# A nanobody against ferrous iron transport protein A

Ferrous iron transport protein A from an Oscillospiraceae bacterium presents a site of mixed chemistry. An exposed strand edge, with charged side chains around it, lies beside nonpolar helix and sheet surfaces. A binder has to cover the greasy parts while compensating the polar groups for the water they lose.

Target sequence: MFLSELRDNQSGVISSLNFDADFARRLSDMGFCNGEKVQKTCTAAFGSPMLYSAKDSEVALRRCDASRIEVTL

Starting nanobody (VHH): QVQLVESGGGLVQAGDSLRLACAASGITFSDYVMGWFRQAPGKEREYIARIILNPANAYYADSVKGRYTISRDNAKNTAYLQMNSLKPEDTANYYCAARSLERVMARGNDFDYWGQGTQVTVSS

Computed backbone of the complex, before any changes:
């Protein structure tokens, strides 16, 4: 399933980052990489951006970007 | 002007519990990630915990996991750190910190505002 499909407070483990190299590297540097557990915390008004927390970071993602990250429950 | 004021520190014995509080002013509290750090004499400041919205969004450093609990009361603009099973090695100056949720990509230990600290001393 995709990261964008997590409900608030739901967690998943990243299995794939489907982005160009520059964006994937920025996420990986923040600890958003394969094998990392991430949690959906909230969504801003109008359904975007979506806030996700890892052990050592927070990232705000547009729904379209969160739909390019695969997670397993 | 943002101000963070810690309280609740003191001298306790090993095995005791202690609750620290951090009163925040000058911010819209609910828009901030709150965190706790500590610094023992001669050591670098150590990240302990952060809380984004509620206990389901709380994260802990491995050194305190299972013994410390971070919480927040948005109505009182206050963050708390409950410390259980205290050990002499927990002796440190404890700092409250805050970071805006508007920061798009932020490391968990990267905070913008800091309190002056409250001393916790755990005797054996």
């Amino acid at each position: 399933m995709f990261l964008s499909e997590l409900r608030d407070n739901q967690s998943g483990v990243i299995s794939s980052l489907n982005f160009d190299a520059d964006f994937a590297r920025r996420l990986s540097d923040m600890g958003f990489c394969n094998g990392e557990k991430v949690q959906k915390t909230c969504t801003a008004a109008f359904g975007s951006p979506m806030l996700y927390s890892a052990k050592d970071s927070e990232v705000a993602l547009r729904r379209c970007d969160a739909s390019r990250i695969e997670v397993t429950l | 002007q943002v101000q963070l004021v810690e309280s609740g520190g003191g001298l306790v014995q090993a095995g005791d519990s202690l609750r620290l509080a951090c009163a925040a002013s000058g911010i819209t509290f609910s828009d901030y990630v709150m965190g706790w750090f500590r610094q023992a004499p001669g050591k670098e400041r150590e990240y302990i915990a952060r809380i984004i919205l509620n206990p389901a969004n709380a994260y802990y450093a491995d050194s305190v996991k299972g013994r410390y609990t971070i919480s927040r009361d948005n109505a009182k603009n206050t963050a708390y750190l409950q410390m259980n099973s205290l050990k002499p090695e927990d002796t440190a100056n404890y700092y409250c910190a805050a970071r805006s949720l508007e920061r798009v990509m932020a490391r968990g230990n990267d905070f913008d505002y800091w309190g002056q600290g409250t001393q916790v001393t755990v005797s054996s």

All structures and binding outcomes here are computed rather than measured. Numbering is sequential along each chain and follows no antibody scheme.

In the starting model, the binder's CDR3 loop pairs its backbone with target Asp56, Glu58 and Ala60, while CDR2 lies against the neighboring strands. Each design is built on the template, meaning the best design so far.

## The CDR3 backbone pairing and its flanks

Design 1, p.Asn57His/p.Val104Ala/p.Gly108Arg: predicted to bind more tightly than the template. In CDR3, Arg108 keeps glycine's backbone hydrogen bond to target Asp56 and adds side-chain contact and a salt bridge. Ala104 preserves the backbone bond to target Ala60. In CDR2, His57 still bonds to target Asn9, but both it and binder Ala56 lack the earlier bonds to target Gln39. The new charge pair plausibly helps, though no mutation is isolated. This becomes the template.

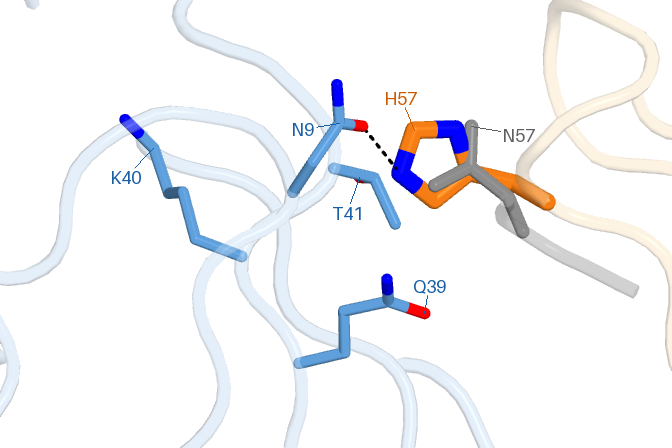
Binder p.Asn57His near target Asn9, Gln39 and Thr41, with the old side chain gray, the new one orange and target residues blue. In every panel, a dashed line is a polar contact in that particular model; some don't hold up in repeat predictions, and the text doesn't count them.

My guess from the prediction is that design 2, p.His57Asn/p.Met105Phe, strengthens binding. Phe105 in CDR3 meets the same target residues as methionine: helical Phe23, Arg26, Leu27 and Met30, plus strand residue Val59. A rigid ring may fill this largely nonpolar pocket better. However, Asn57 returns in the same step, and binder Ala56 regains its bond to target Gln39, so the credit cannot be assigned. Both mutations carry forward.

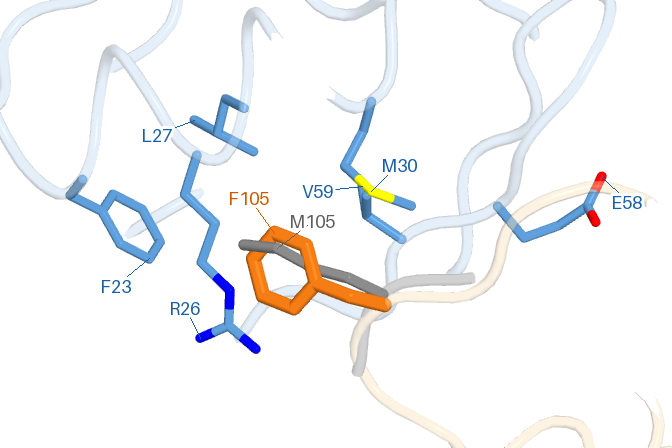
Binder p.Met105Phe among target Phe23, Arg26, Leu27, Met30 and Val59.

Relative to the template, design 3, p.Tyr59Trp/p.Leu101Tyr/p.Arg108Lys, is predicted to be a far poorer binder. It cannot be placed reliably, so its contacts are unknown. In the template, CDR2 Tyr59 hydrogen-bonds to target Gln39, CDR3 Leu101 grazes target Leu51, and Arg108 pairs with target Asp56. Lysine keeps the charge, whereas tryptophan removes a hydroxyl and adds bulk, but any of these mutations could be responsible.

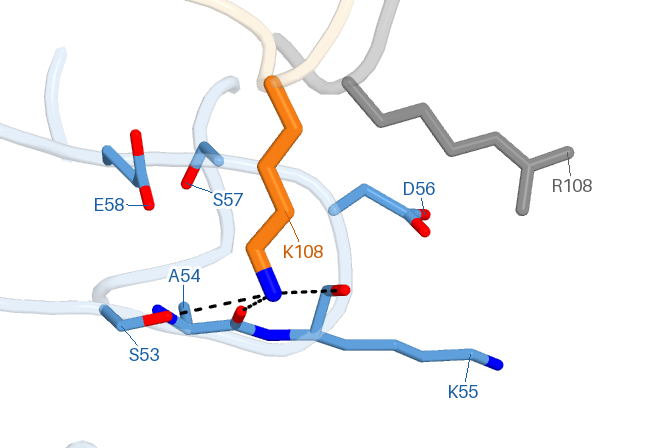
Binder p.Arg108Lys beside target Lys55, Asp56 and Ser57.

Computationally, design 4, p.Ile52Leu/p.Phe105Met/p.Arg108Gly, binds much less favorably than the template. No dependable complex emerges. The mutations remove the pocket ring and the salt bridge to target Asp56, and reshape a CDR2 side chain that rests against target Thr41 and Glu58. Met105 and Gly108 both fit in the starting complex, which casts some suspicion on Leu52.

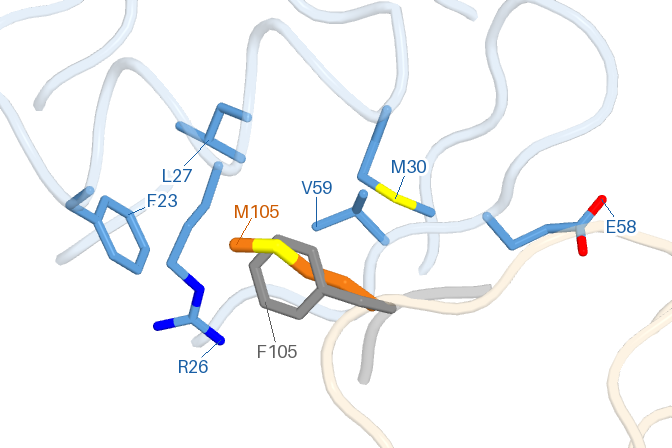
Binder p.Phe105Met with target Phe23, Arg26, Leu27, Met30 and Val59.

## The sheet face and its rim

Design 5, p.Leu101Trp: binding is expected to be tighter than the template's. Leucine only brushes target Leu51, whereas tryptophan spreads across target Cys42, Thr43, Ala44 and Leu51. The broad indole probably buries surface that leucine cannot reach. Binder Ile52 loses contact with target Glu58, but this single mutation gives a net gain and joins the template.

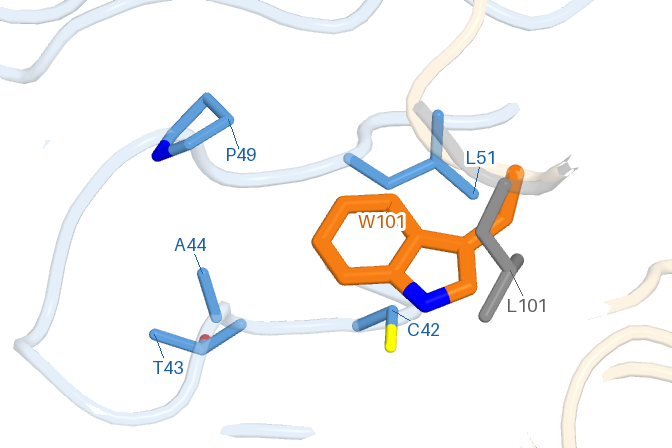
Binder p.Leu101Trp with target Cys42, Thr43, Ala44 and Leu51.

From the model, I expect that design 6, p.Ile52Thr, greatly weakens binding. Isoleucine now lies against target Thr41 and Leu51, and threonine retains only Thr41. Nearby, binder Asn57 shifts its hydrogen bond from target Asn9 to Thr41, binder Asn54 takes over Asn9, and binder Ala56 loses its bond to target Gln39. A smaller, polar side chain seems to sacrifice nonpolar contact and unsettle CDR2.

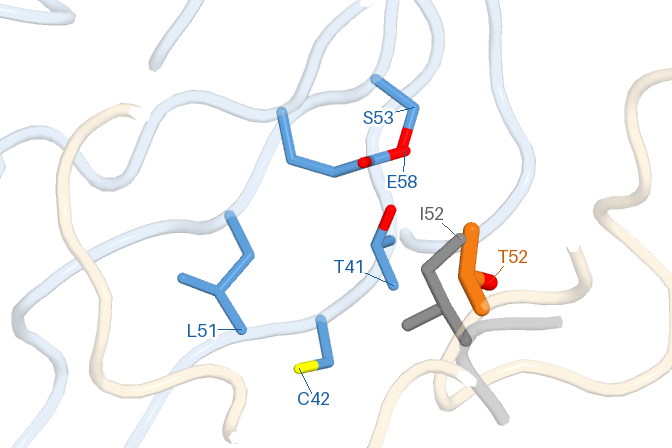
Binder p.Ile52Thr near target Thr41, Leu51 and Glu58.

Compared with the template, p.Leu53Tyr/p.Arg108Tyr makes design 7 a poorer predicted binder. In CDR2, Leu53 sits against target Cys42, which Tyr53 hardly contacts. Tyr108 keeps the backbone bond and side-chain contact with target Asp56, but a neutral ring cannot form the salt bridge. Either loss could account for the decline.

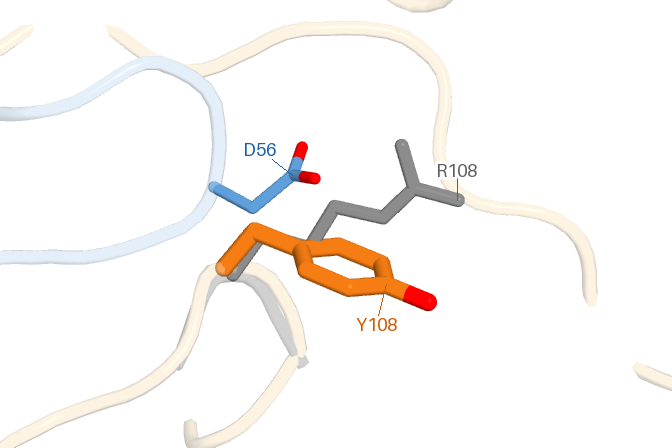
Binder p.Arg108Tyr beside target Asp56.

In the calculation, design 8, p.Glu102Leu, binds less favorably than the template. This CDR3 glutamate only skims target Ala60, and leucine adds just glancing contacts with target Ala44 and Pro49. Binder Ala104 gains contact with target Glu58, while binder Phe105 loses target Phe23. Leucine may shift the loop while burying little itself, though the contacts offer no firm explanation.

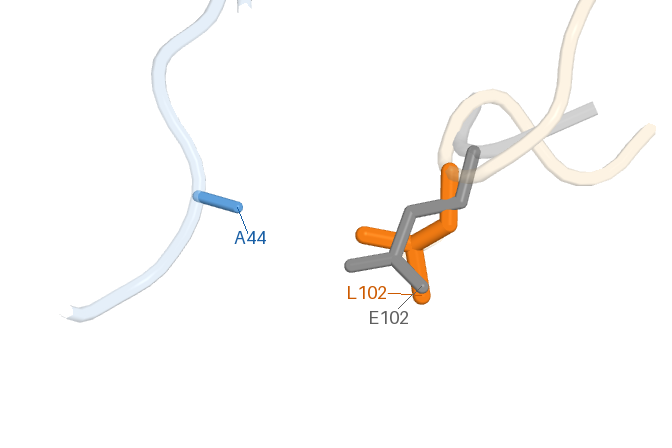
Binder p.Glu102Leu near target Ala44.

## The charged turn and adjoining strands

Design 9, p.Arg50Lys/p.Tyr59Phe: predicted to bind far more loosely than the template. Its position on the target is unresolved. In the template, CDR2 Arg50 forms a salt bridge with target Glu58 and hydrogen-bonds to the backbone of target Ala54 and Lys55. Lysine lacks arginine's flat array of donors, and phenylalanine lacks the hydroxyl that Tyr59 can offer target Gln39. Either conservative-looking swap may therefore break the polar network.

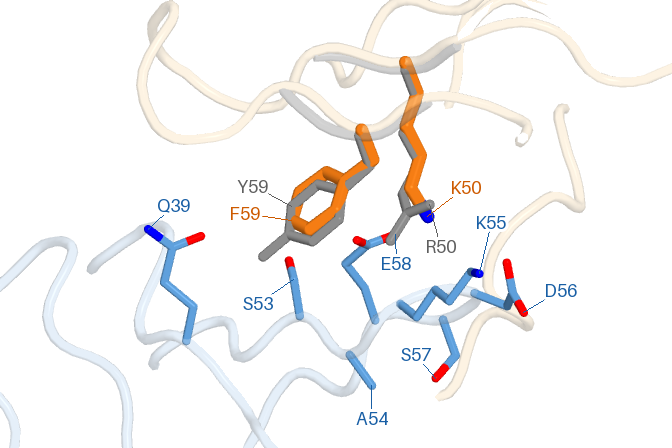
Binder p.Arg50Lys/p.Tyr59Phe, laid onto the template's pose, with target Gln39, Ala54, Lys55 and Glu58.

My reading of the prediction is that design 10, p.Arg50Ser/p.Glu102Gly, weakens binding sharply. Serine makes no lasting contact, giving up everything arginine supplies, and Gly102 stays peripheral. Binder Arg108 picks up the backbone of target Ala54 and Lys55, while binder Tyr59 moves its hydrogen bond from target Gln39 to Ser53. These replacements apparently fall short, although glycine may also loosen CDR3.

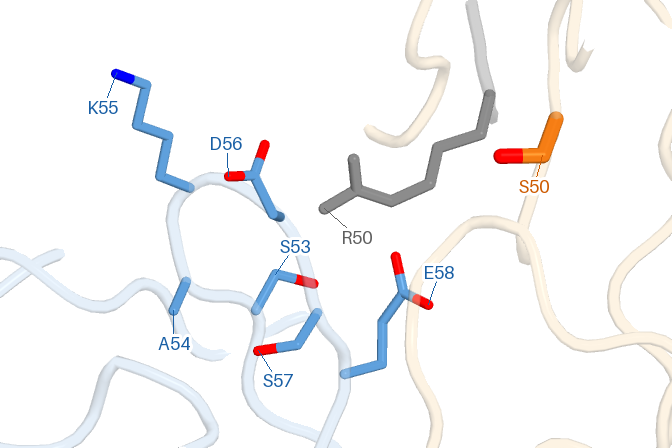
Binder p.Arg50Ser with target Ala54, Lys55, Asp56 and Glu58.

Against the template, design 11, p.Trp101Leu/p.Arg108Gly, is modelled as a much poorer binder. Broad coverage of the sheet shrinks to a faint touch on target Leu51, and position 108 keeps only its backbone bond to target Asp56. Hydrogen bonds from CDR2 also rearrange. Design 5 supports a cost for removing tryptophan, but arginine's share is not isolated.

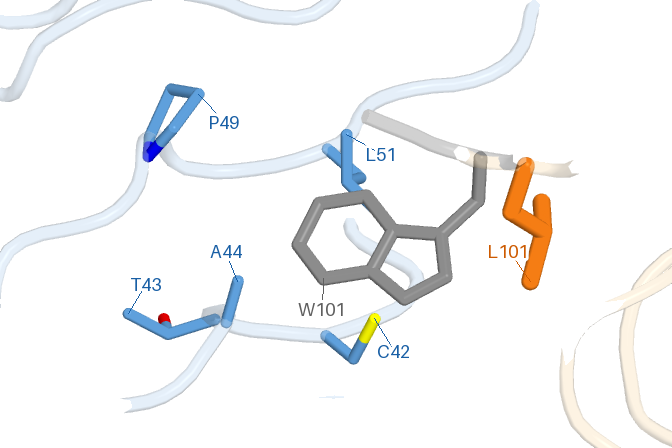
Binder p.Trp101Leu with target Cys42, Thr43, Ala44 and Leu51.

## CDR2 and the helix pocket

Computationally, design 12, p.Ile52Val, binds unfavorably compared with the template. Valine contacts target Thr41 and Glu58 but gives up Leu51, which binder Leu53 now reaches. As with threonine, binder Ala56 and Asn57 lose their bonds to target Gln39 and Asn9, respectively. The penalty is milder than threonine's, suggesting that both length and nonpolar character matter.

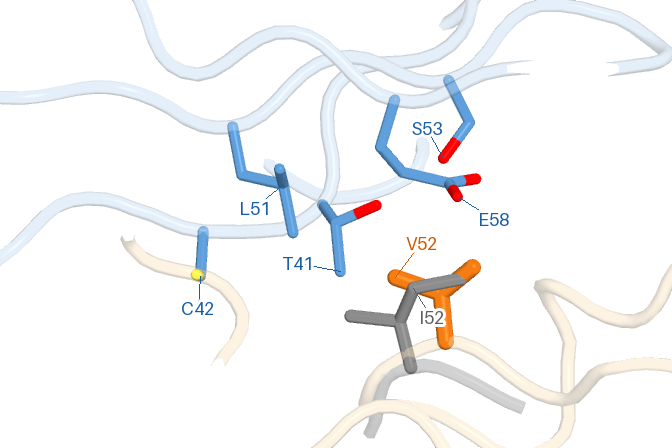
Binder p.Ile52Val near target Thr41, Leu51 and Glu58.

Design 13, p.Arg50Asn: expected to bind far more loosely than the template. The model finds no trustworthy arrangement. Short, neutral asparagine presumably cannot link target Glu58 to the backbone of Ala54 and Lys55 as arginine does. Here, replacing Arg50 is enough by itself to cause a large predicted loss.

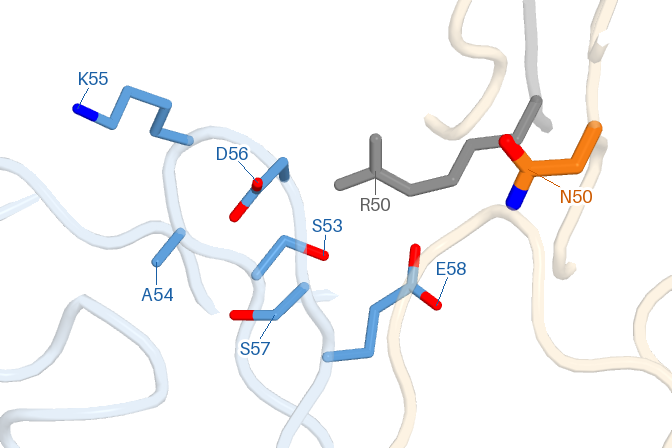
Binder p.Arg50Asn with target Ala54, Lys55, Asp56 and Glu58.

My guess, given the computed result, is that design 14, p.Leu53Ile/p.Asn54Gly/p.Tyr59Leu, weakens binding greatly. Ile53 still meets target Cys42, and Gly54 gives up only a marginal contact with target Asn9. Leu59 loses tyrosine's bond to target Gln39 and most of its contact with Ser53 and Lys55. Binder Arg50 also loses its bonds to the target backbone. The contacts point toward position 59, without excluding the other mutations.

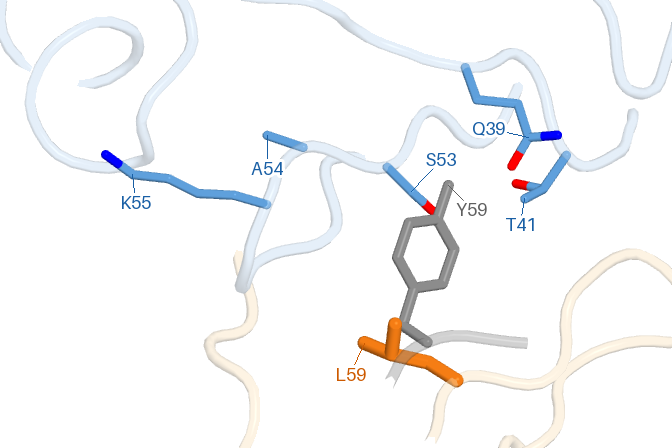
Binder p.Tyr59Leu near target Gln39, Ser53 and Lys55.

Relative to the template, p.Ala56Asn makes design 15 a far poorer binder in the prediction. This CDR2 alanine nestles against target Asn9 while its backbone bonds to target Gln39. Asparagine loses that bond and scarcely meets Asn9. The larger side chain may keep the loop from approaching closely.

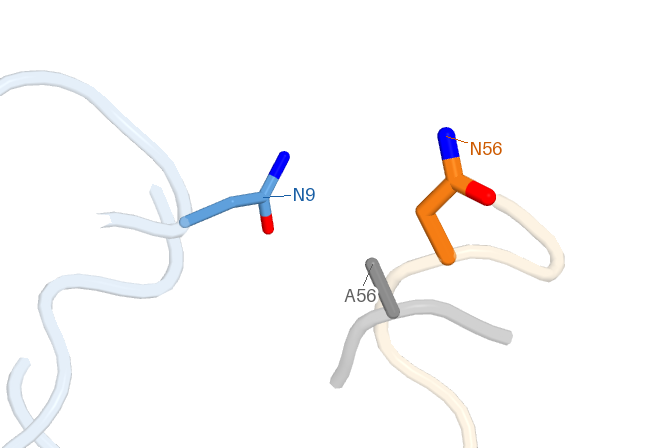
Binder p.Ala56Asn beside target Asn9.

As computed, design 16, p.Leu53Ile/p.Phe105Val, binds much less favorably than the template. Ile53 keeps target Cys42 and adds Thr41, but Val105 retains only target Met30 from the pocket that phenylalanine fills. An underfilled pocket is the likeliest cause, although Ile53 is never tested alone.

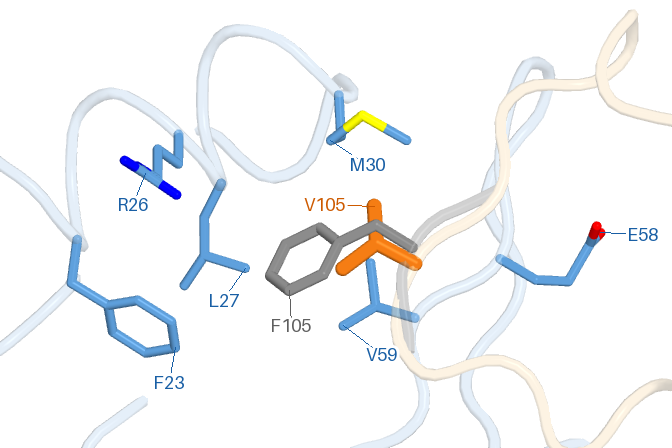
Binder p.Phe105Val among target Phe23, Arg26, Leu27, Met30 and Val59.

## The whole interface

The best overall is design 5, which carries p.Leu101Trp/p.Val104Ala/p.Met105Phe/p.Gly108Arg relative to the start. It is predicted to bind far better than the starting nanobody, with moderate confidence in the modelled interface.

Final sequence: QVQLVESGGGLVQAGDSLRLACAASGITFSDYVMGWFRQAPGKEREYIARIILNPANAYYADSVKGRYTISRDNAKNTAYLQMNSLKPEDTANYYCAARSWERAFARRNDFDYWGQGTQVTVSS

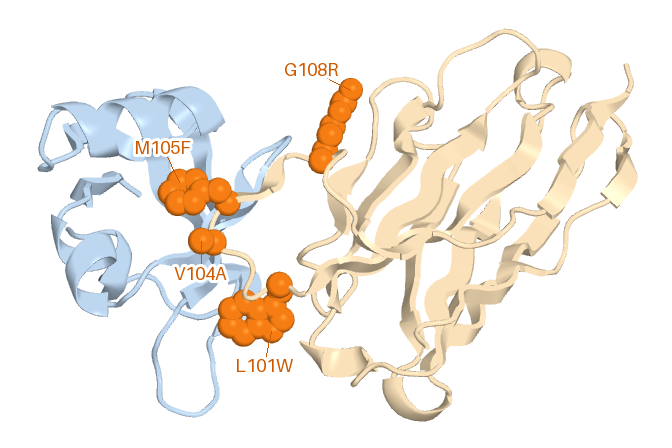
The final complex, with the target pale blue, the binder pale orange and side chains that differ from the start as orange spheres.

The predictions favor a CDR3 whose backbone at positions 104, 106 and 108 pairs with target Ala60, Glu58 and Asp56, flanked by large aromatic side chains. Binder Trp101 over the sheet has the clearest support. Phe105 in the helix pocket and Arg108 opposite target Asp56 are favored too, though tested only alongside other mutations. Salt bridges from binder Arg99 to target Glu58 and from framework Asp62 to target Lys55 persist but are untested.

In CDR2, the predictions favor arginine at 50 for charge and hydrogen bonding, nonpolar isoleucine at 52, compact alanine at 56 and, less certainly, leucine at 53 and tyrosine at 59. They argue against replacing Arg50, shortening Ile52 or making it polar, putting asparagine at 56 or leucine at 102, and shrinking the aromatic side chains that cover the target's nonpolar surfaces.